# A helical minibinder against an anti-sigma factor antagonist

Let's begin with a phenylalanine. It sits on a helix of our target, an anti-sigma factor antagonist, and side chains from both helices of a 74-residue minibinder gather around it.

The target sequence is: MHTSVEQDNGRAVVKLSGRFDFNSHREFRAAYENLLGRGDLKEFVVDLGGVDYLDSSALGMLLLLRDKVALENKAVSLANCQGNVRQVLDIANFGKLFKIS

The binder starts as: SWAELRELQPELVRFVGKGYGRAEELDKEVQELKAKGEGPERIKELEAEIAEILKKMNEALPKLAQAKAAVESN

Predicted complex (target, then binder):
């Protein structure tokens, strides 16, 4: 899995590509860890447009990020969810927990 | 049934969150042991426990999908 981070107008966008599974957890955490606790950031976006596989571990990673960001009174949204990724998020009803686009 | 579906969805979220957290803790111990070059038998035990947790987590998605399909088809 590959990650990149873009920042714009108080929004941090964590872009993922490849397989989002347990083997990705260190790389995913490394991508967002330095963005926590920053007063200039108001919201987080996880861009899943490049992700071709997402499993239950990835759901757990997203939930953990949401919990950490919520401690700072910020929100996480999920963007560009397609195909199998969208199906998994719909099965898990993650639209109740995240804004999904 | 709809009642079963409503209970299964929040159960999945809790189960997946706890399971990932546990798997991550165990993996941290694995990485520490590997960095020391110690405990190959303990590493094997931890990796097996991680694999079982991940297996159970991934088995939960098809069960929820089947329950949704059954409710929606009726």
């Amino acid at each position: 899995m590959h990650t990149s981070v873009e920042q714009d107008n108080g929004r941090a966008v964590v872009k993922l590509s490849g397989r989002f599974d347990f083997n990705s957890h260190r790389e995913f955490r490394a991508a967002y860890e330095n963005l926590l606790g920053r007063g200039d950031l108001k919201e987080f976006v996880v861009d899943l447009g490049g992700v071709d596989y997402l499993d239950s571990s990835a759901l757990g990673m997203l939930l953990l990020l949401r919990d950490k960001v919520a401690l700072e009174n910020k929100a996480v949204s999920l963007a560009n969810c397609q195909g199998n990724v969208r199906q998994v998020l719909d099965i898990a009803n993650f639209g109740k927990l995240f804004k999904i686009s | 049934s709809w009642a079963e579906l409503r209970e299964l969805q929040p159960e999945l979220v809790r189960f997946v969150g706890k399971g990932y957290g546990r798997a991550e803790e165990l993996d941290k111990e694995v990485q520490e042991l590997k960095a020391k070059g110690e405990g190959p038998e303990r590493i094997k035990e931890l990796e097996a426990e991680i694999a079982e947790i991940l297996k159970k987590m991934n088995e939960a998605l098809p069960k929820l999908a089947q329950a949704k399909a059954a409710v929606e088809s009726n």

That phenylalanine is target F22, with H25 and R26 close by. The site continues across target D55 and S56 to a largely hydrophobic surface that includes L59, L63, I91 and A92. All the structures and outcomes here are computed predictions, plausible but untested by experiment.

Mutations are always in the binder. Each variant is made from the running best and compared with it.

## Around the target's F22

We start on helix 2 with I50V and N58Y. Binder I50 rests against target F22, while N58 touches target D55 and hydrogen-bonds to the side chain and backbone of target S56. Predicted binding is much weaker. The valine still reaches F22, and the tyrosine finds a hydrogen bond to D55, but the bonds to S56 are gone. That may be a poor exchange, though we cannot separate the two mutations.

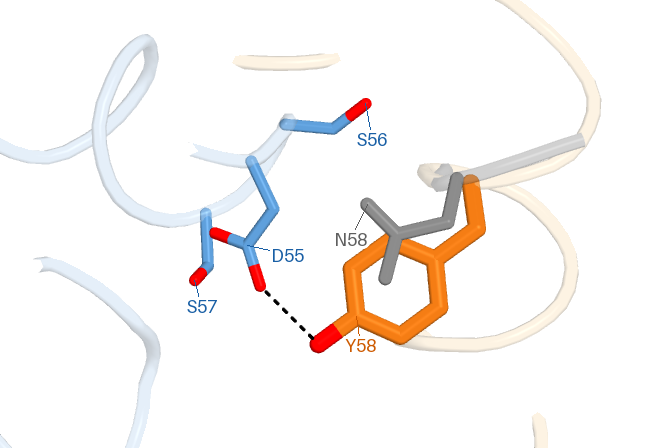
N58Y beside target D55, S56 and S57, with the old side chain in gray, the new one in orange and target residues in blue. In every panel, a dashed line is a polar contact in that particular model; the discussion ignores those that don't recur across predictions.

Next, L54Y replaces a helix 2 leucine that also leans on target F22. This is a far poorer predicted binder. The model cannot place it reliably, so we have no contacts to explain the result.

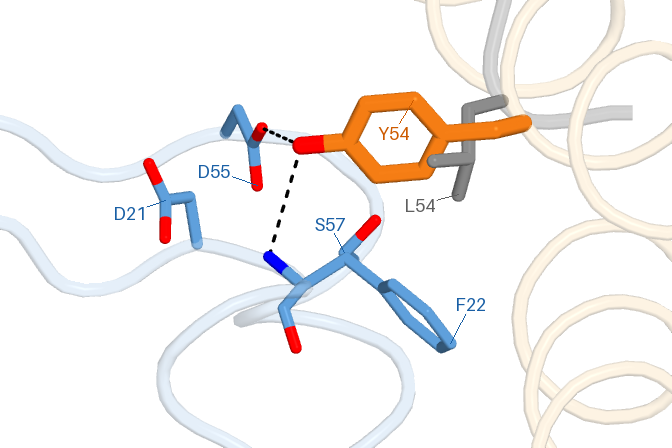
L54Y with target D21, F22, D55 and S57.

Over on helix 1, E24A removes a glutamate that forms a salt bridge with target R29. The modelled interaction gets stronger, and E24A joins the running best. The alanine only grazes target F22 and H25, but its neighbors adjust: binder Y20 gains a hydrogen bond to target H25, and binder Q9 gains one to the backbone of target A92. Binder M57 also reaches target S57, while binder L61 leaves target V88. Perhaps the small side chain lets the helix settle in a way that outweighs the salt bridge.

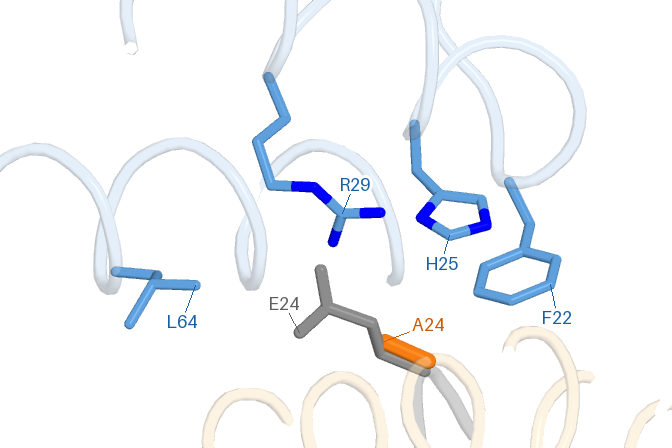
E24A among target F22, H25, R29 and L64.

## The hydrophobic surface and the F22 flank

V13Y enlarges a helix 1 valine that lies against target L63 and L97. It is predicted to be deleterious. The tyrosine touches target A92, F94 and L97 and hydrogen-bonds to the backbone at A92 and N93. However, it gives up L63, and binder Q9 loses its bond to A92. The new bonds apparently do not repay the disturbed fit.

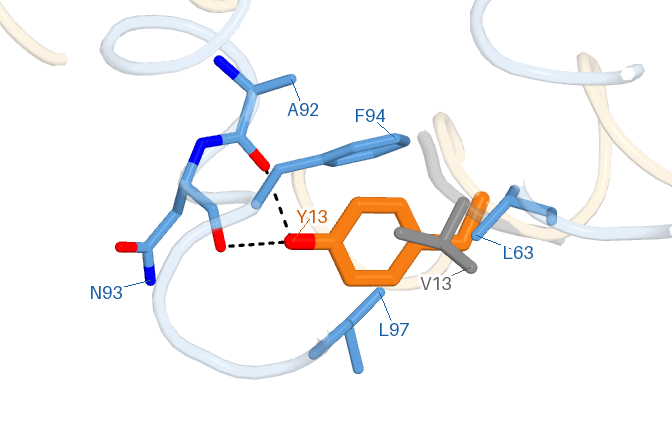
V13Y with target L63, A92, N93, F94 and L97.

Now pair V13Y with Q31I, farther along helix 1, where the glutamine lies against target R26. Predicted binding is far weaker. The tyrosine makes the same contacts as before, and the isoleucine still touches R26. Since the drop exceeds that of V13Y alone, Q31I probably adds a cost, perhaps because a polar side chain is a better neighbor for arginine.

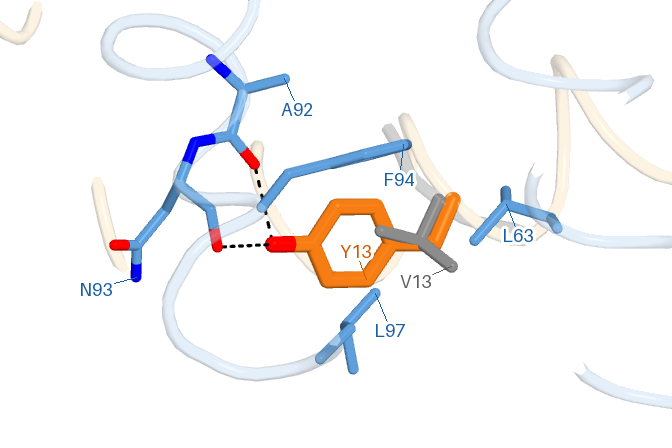
V13Y in the paired variant, near target L63, A92, N93, F94 and L97.

V16I and L54G change one residue on each helix. Binder V16 contacts target S56 and L59, and L54 is our leucine at target F22. The result is a poorer predicted binder. The isoleucine extends to target L63, but the glycine makes no lasting contact. Losing the leucine is a plausible cause, although this pair alone cannot establish it.

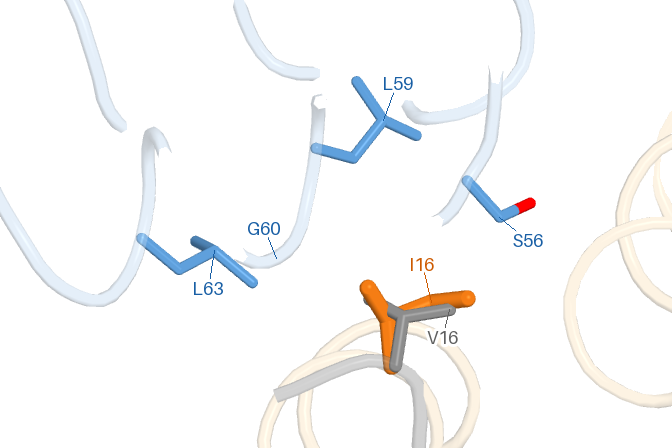
V16I alongside target S56, L59, G60 and L63.

The next variant combines L54G with E38Q, at a loop position that has no regular partner on the target. The modelled interaction gets weaker. Neither new residue holds a contact, and binder M57 and L61 slip away from target S56 and L59, respectively. These losses suggest trouble along helix 2.

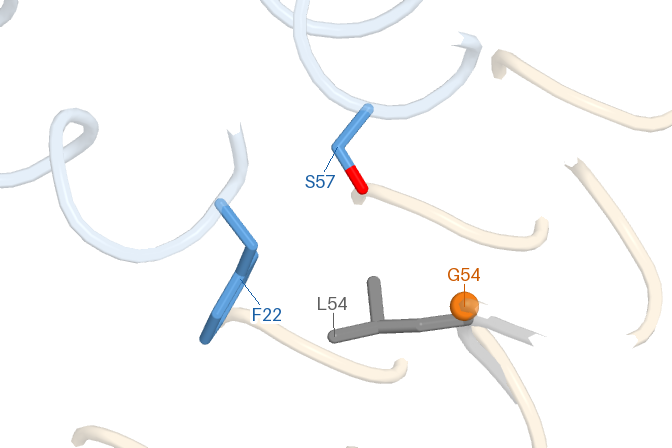
L54G next to target F22 and S57.

Back on helix 1, we have A23I with Q31R. The alanine touches target F22, and the glutamine touches target R26. Together the mutations are predicted to be deleterious. Both contacts persist, but the new arginine puts a positive charge near R26, and binder Q9 loses its bond to target A92. Charge repulsion, crowding at F22 or both could be responsible.

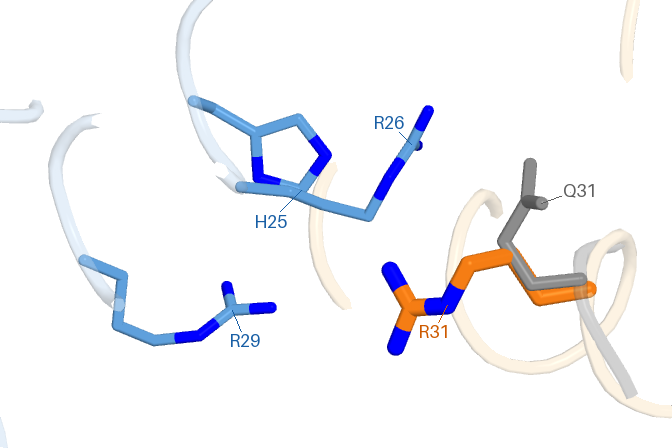
Q31R near target H25, R26 and R29.

What about L54G alone, removing only the leucine against target F22? Predicted binding is weaker. The F22 contact disappears, along with those of binder M57 to target S56 and binder L61 to target L59. Glycine offers no side chain to bury and tends to loosen a helix, so it may well account for the earlier pairs that contain it.

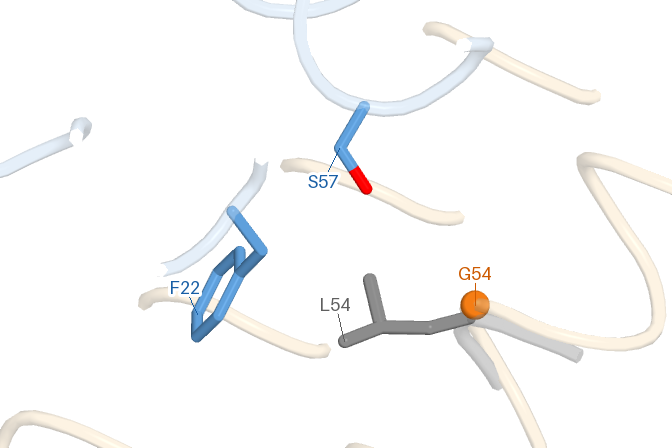
L54G as a single mutation, with target F22 and S57.

Now take L54G with Q9L. On helix 1, Q9 touches target N93 and hydrogen-bonds to the backbone of target A92. This variant is a much poorer predicted binder. The glycine again loses target F22, and the new leucine stays beside N93 but cannot make the hydrogen bond. The larger drop compared with L54G alone suggests that the glutamine's amide is useful.

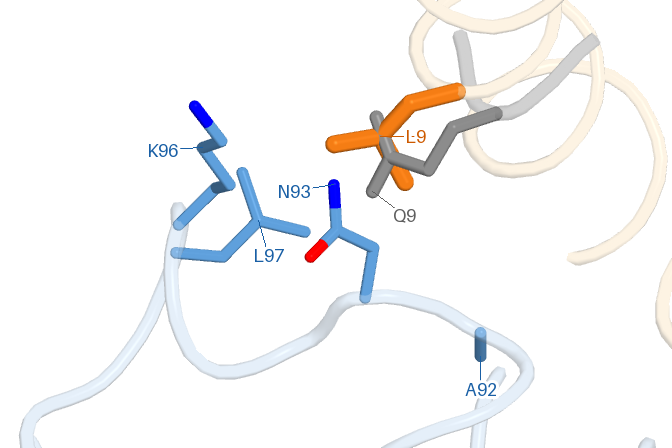
Q9L with target A92, N93, K96 and L97.

## Helix 1 across the middle of the site

V13A and Y20F both trim a side chain. Binder V13 meets target L63 and L97, while Y20 lies among target F22, H25, G60, M61 and L64 and hydrogen-bonds to H25. The modelled interaction becomes weaker. Phenylalanine keeps the ring's neighbors but lacks the hydroxyl for that bond, and alanine only skims target L63, F94 and L97. Either loss could matter.

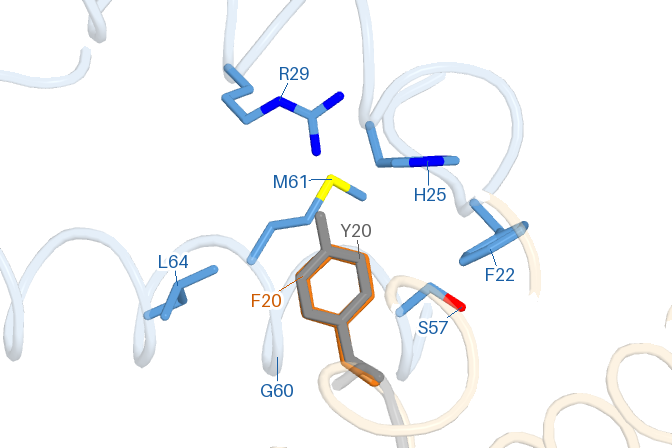
Y20F surrounded by target F22, H25, G60, M61 and L64.

V13I and G17A each add a carbon, the first to the valine at target L63 and L97, the second to a glycine that just brushes L63. Predicted binding is much weaker. The binder adopts a different pose, with the isoleucine on target I91 and A92 and the alanine on target L59. The original arrangement may have too little room for the combined bulk.

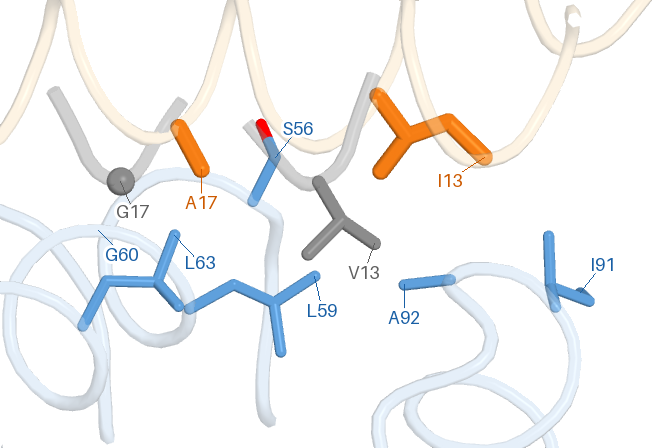
V13I and G17A near target L59, L63, I91 and A92, with the old binder superimposed on the new pose.

Then come E7R and L12F. Binder E7 has no persistent contact with the target, and L12 rests on target A92. This is a far better predicted binder, and both mutations enter the running best alongside E24A. The phenylalanine spans target L59 and A92. Binder Q9 moves its hydrogen bond to the backbone of target I91, and binder L61 trades target S56 and L59 for V88. The larger ring probably fills this hydrophobic area more fully. The arginine finds no regular partner, but without a separate test we cannot exclude a contribution from it.

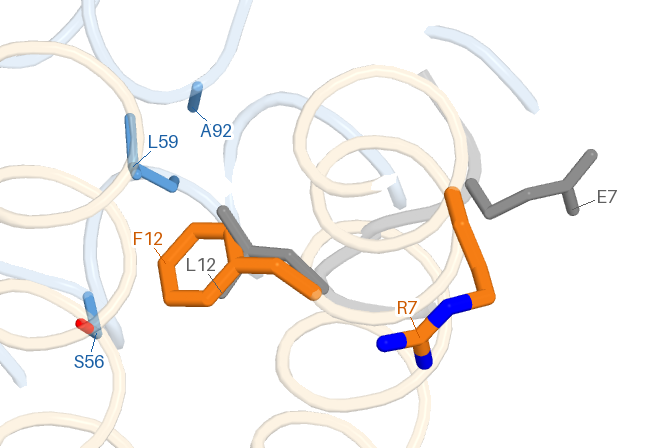
L12F and E7R, shown with target S56, L59 and A92.

## The two ends, at the target's I91 and F22

A35G and A65G put a glycine in each helix. Binder A35 makes no sustained contact, while A65 touches target I91. The pair is predicted to be about neutral, and the running best stays as it is. Position 35 remains free of the target and position 65 now hardly reaches I91, suggesting that this small contact contributes little.

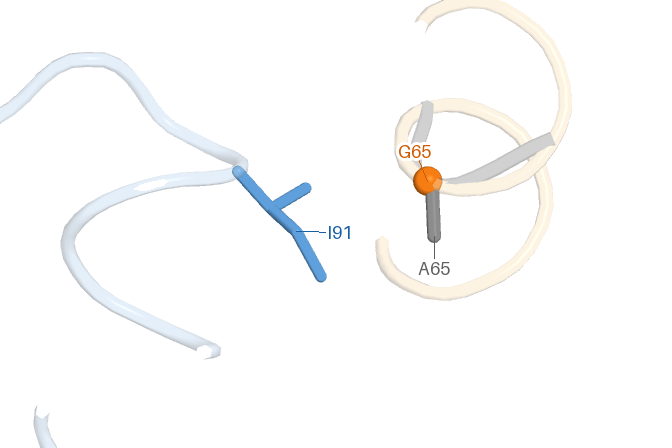
A65G beside target I91.

A23Y puts a large ring in place of the helix 1 alanine against target F22. The modelled interaction gets much weaker. The tyrosine touches target H25 and hydrogen-bonds to the backbone of F22. Meanwhile, binder Y20 and D27 both lose contact with F22, and D27 loses its bond to H25. The ring seems to displace neighbors that are already well placed.

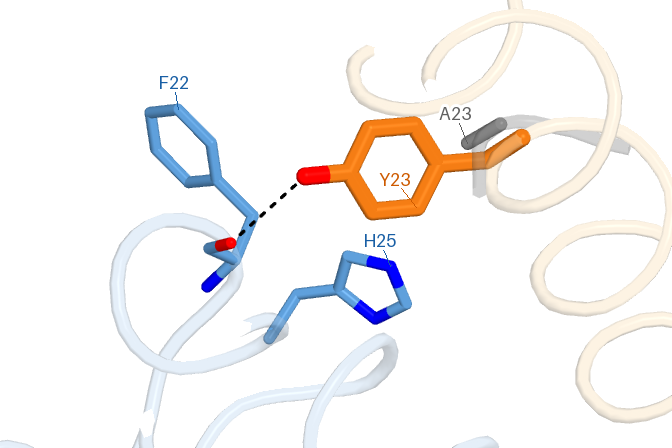
A23Y with target F22 and H25.

We return to L54Y, now in a running best that carries E7R, L12F and E24A, with the leucine still against target F22. It is predicted to be deleterious. This time the contacts are readable: the tyrosine touches target F22 and S57, but binder D27 loses F22 and binder M57 loses target S56. Taken with the glycine variants, this suggests that leucine is close to the size this space accommodates.

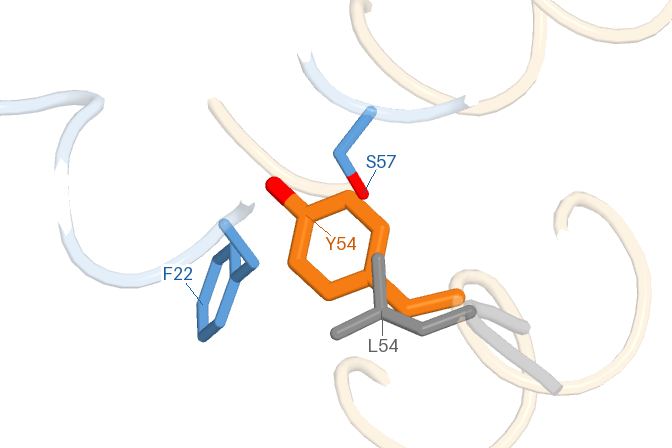
L54Y alongside target F22 and S57.

D27L and K68V replace charged residues with hydrophobic ones. On helix 1, D27 touches target F22, hydrogen-bonds to target H25 and forms a salt bridge with target R26. On helix 2, K68 lies against target I91. Predicted binding is far weaker. No reliable pose emerges, so the contacts cannot tell us why. Leucine cannot supply the aspartate's polar interactions, which makes it a suspect, but neither mutation is tested alone.

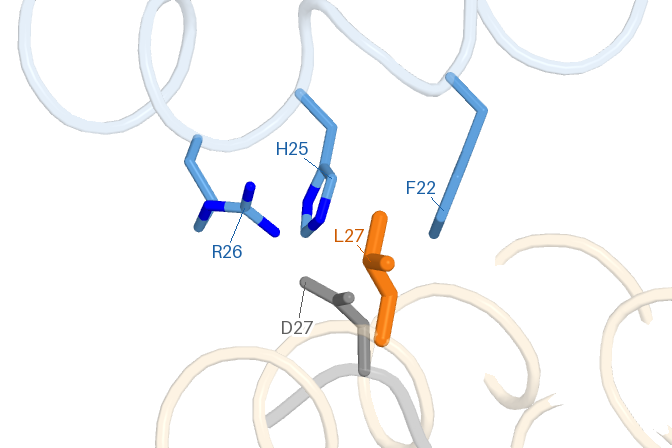
D27L near target F22, H25 and R26, with the variant superimposed on the earlier design's pose.

## The interface as a whole

The best design overall carries E7R, L12F and E24A. Its interface is modelled with confidence, and its predicted binding is much stronger than that of the starting design.

Its sequence is: SWAELRRLQPEFVRFVGKGYGRAAELDKEVQELKAKGEGPERIKELEAEIAEILKKMNEALPKLAQAKAAVESN

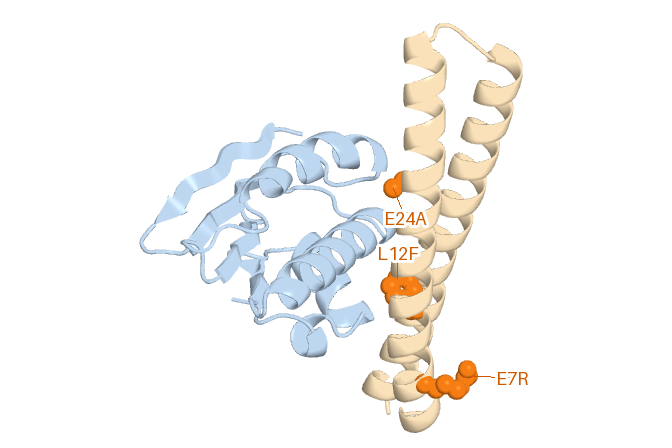
The whole final complex, with the target in pale blue, the binder in pale orange and the side chains that differ from the start as orange spheres.

So what does this target want? Around target F22, the predictions favor closely fitted hydrophobic side chains: leucine at binder position 54 and a small residue at 23, with I50 and Y20 completing the enclosure. At position 24 they prefer alanine to glutamate, even at the price of a salt bridge.

On the hydrophobic surface, they favor valine at binder position 13 and an aromatic ring at 12 that reaches target L59 and A92, though that ring is seen only together with E7R.

They also favor keeping the polar partnerships: binder Y20 with target H25, binder D27 with target H25 and R26, binder N58 with target S56, and binder Q9 with the target backbone near I91. A neutral, polar residue seems to suit position 31. This evidence comes from paired mutations, so each assignment is tentative.

The predictions argue against tyrosine at binder positions 13, 23 and 54, glycine at 54, added bulk at 13 and 17 together, and possibly a positive charge beside target R26. Across this site, they favor a new contact only when it is worth more than the ones it displaces.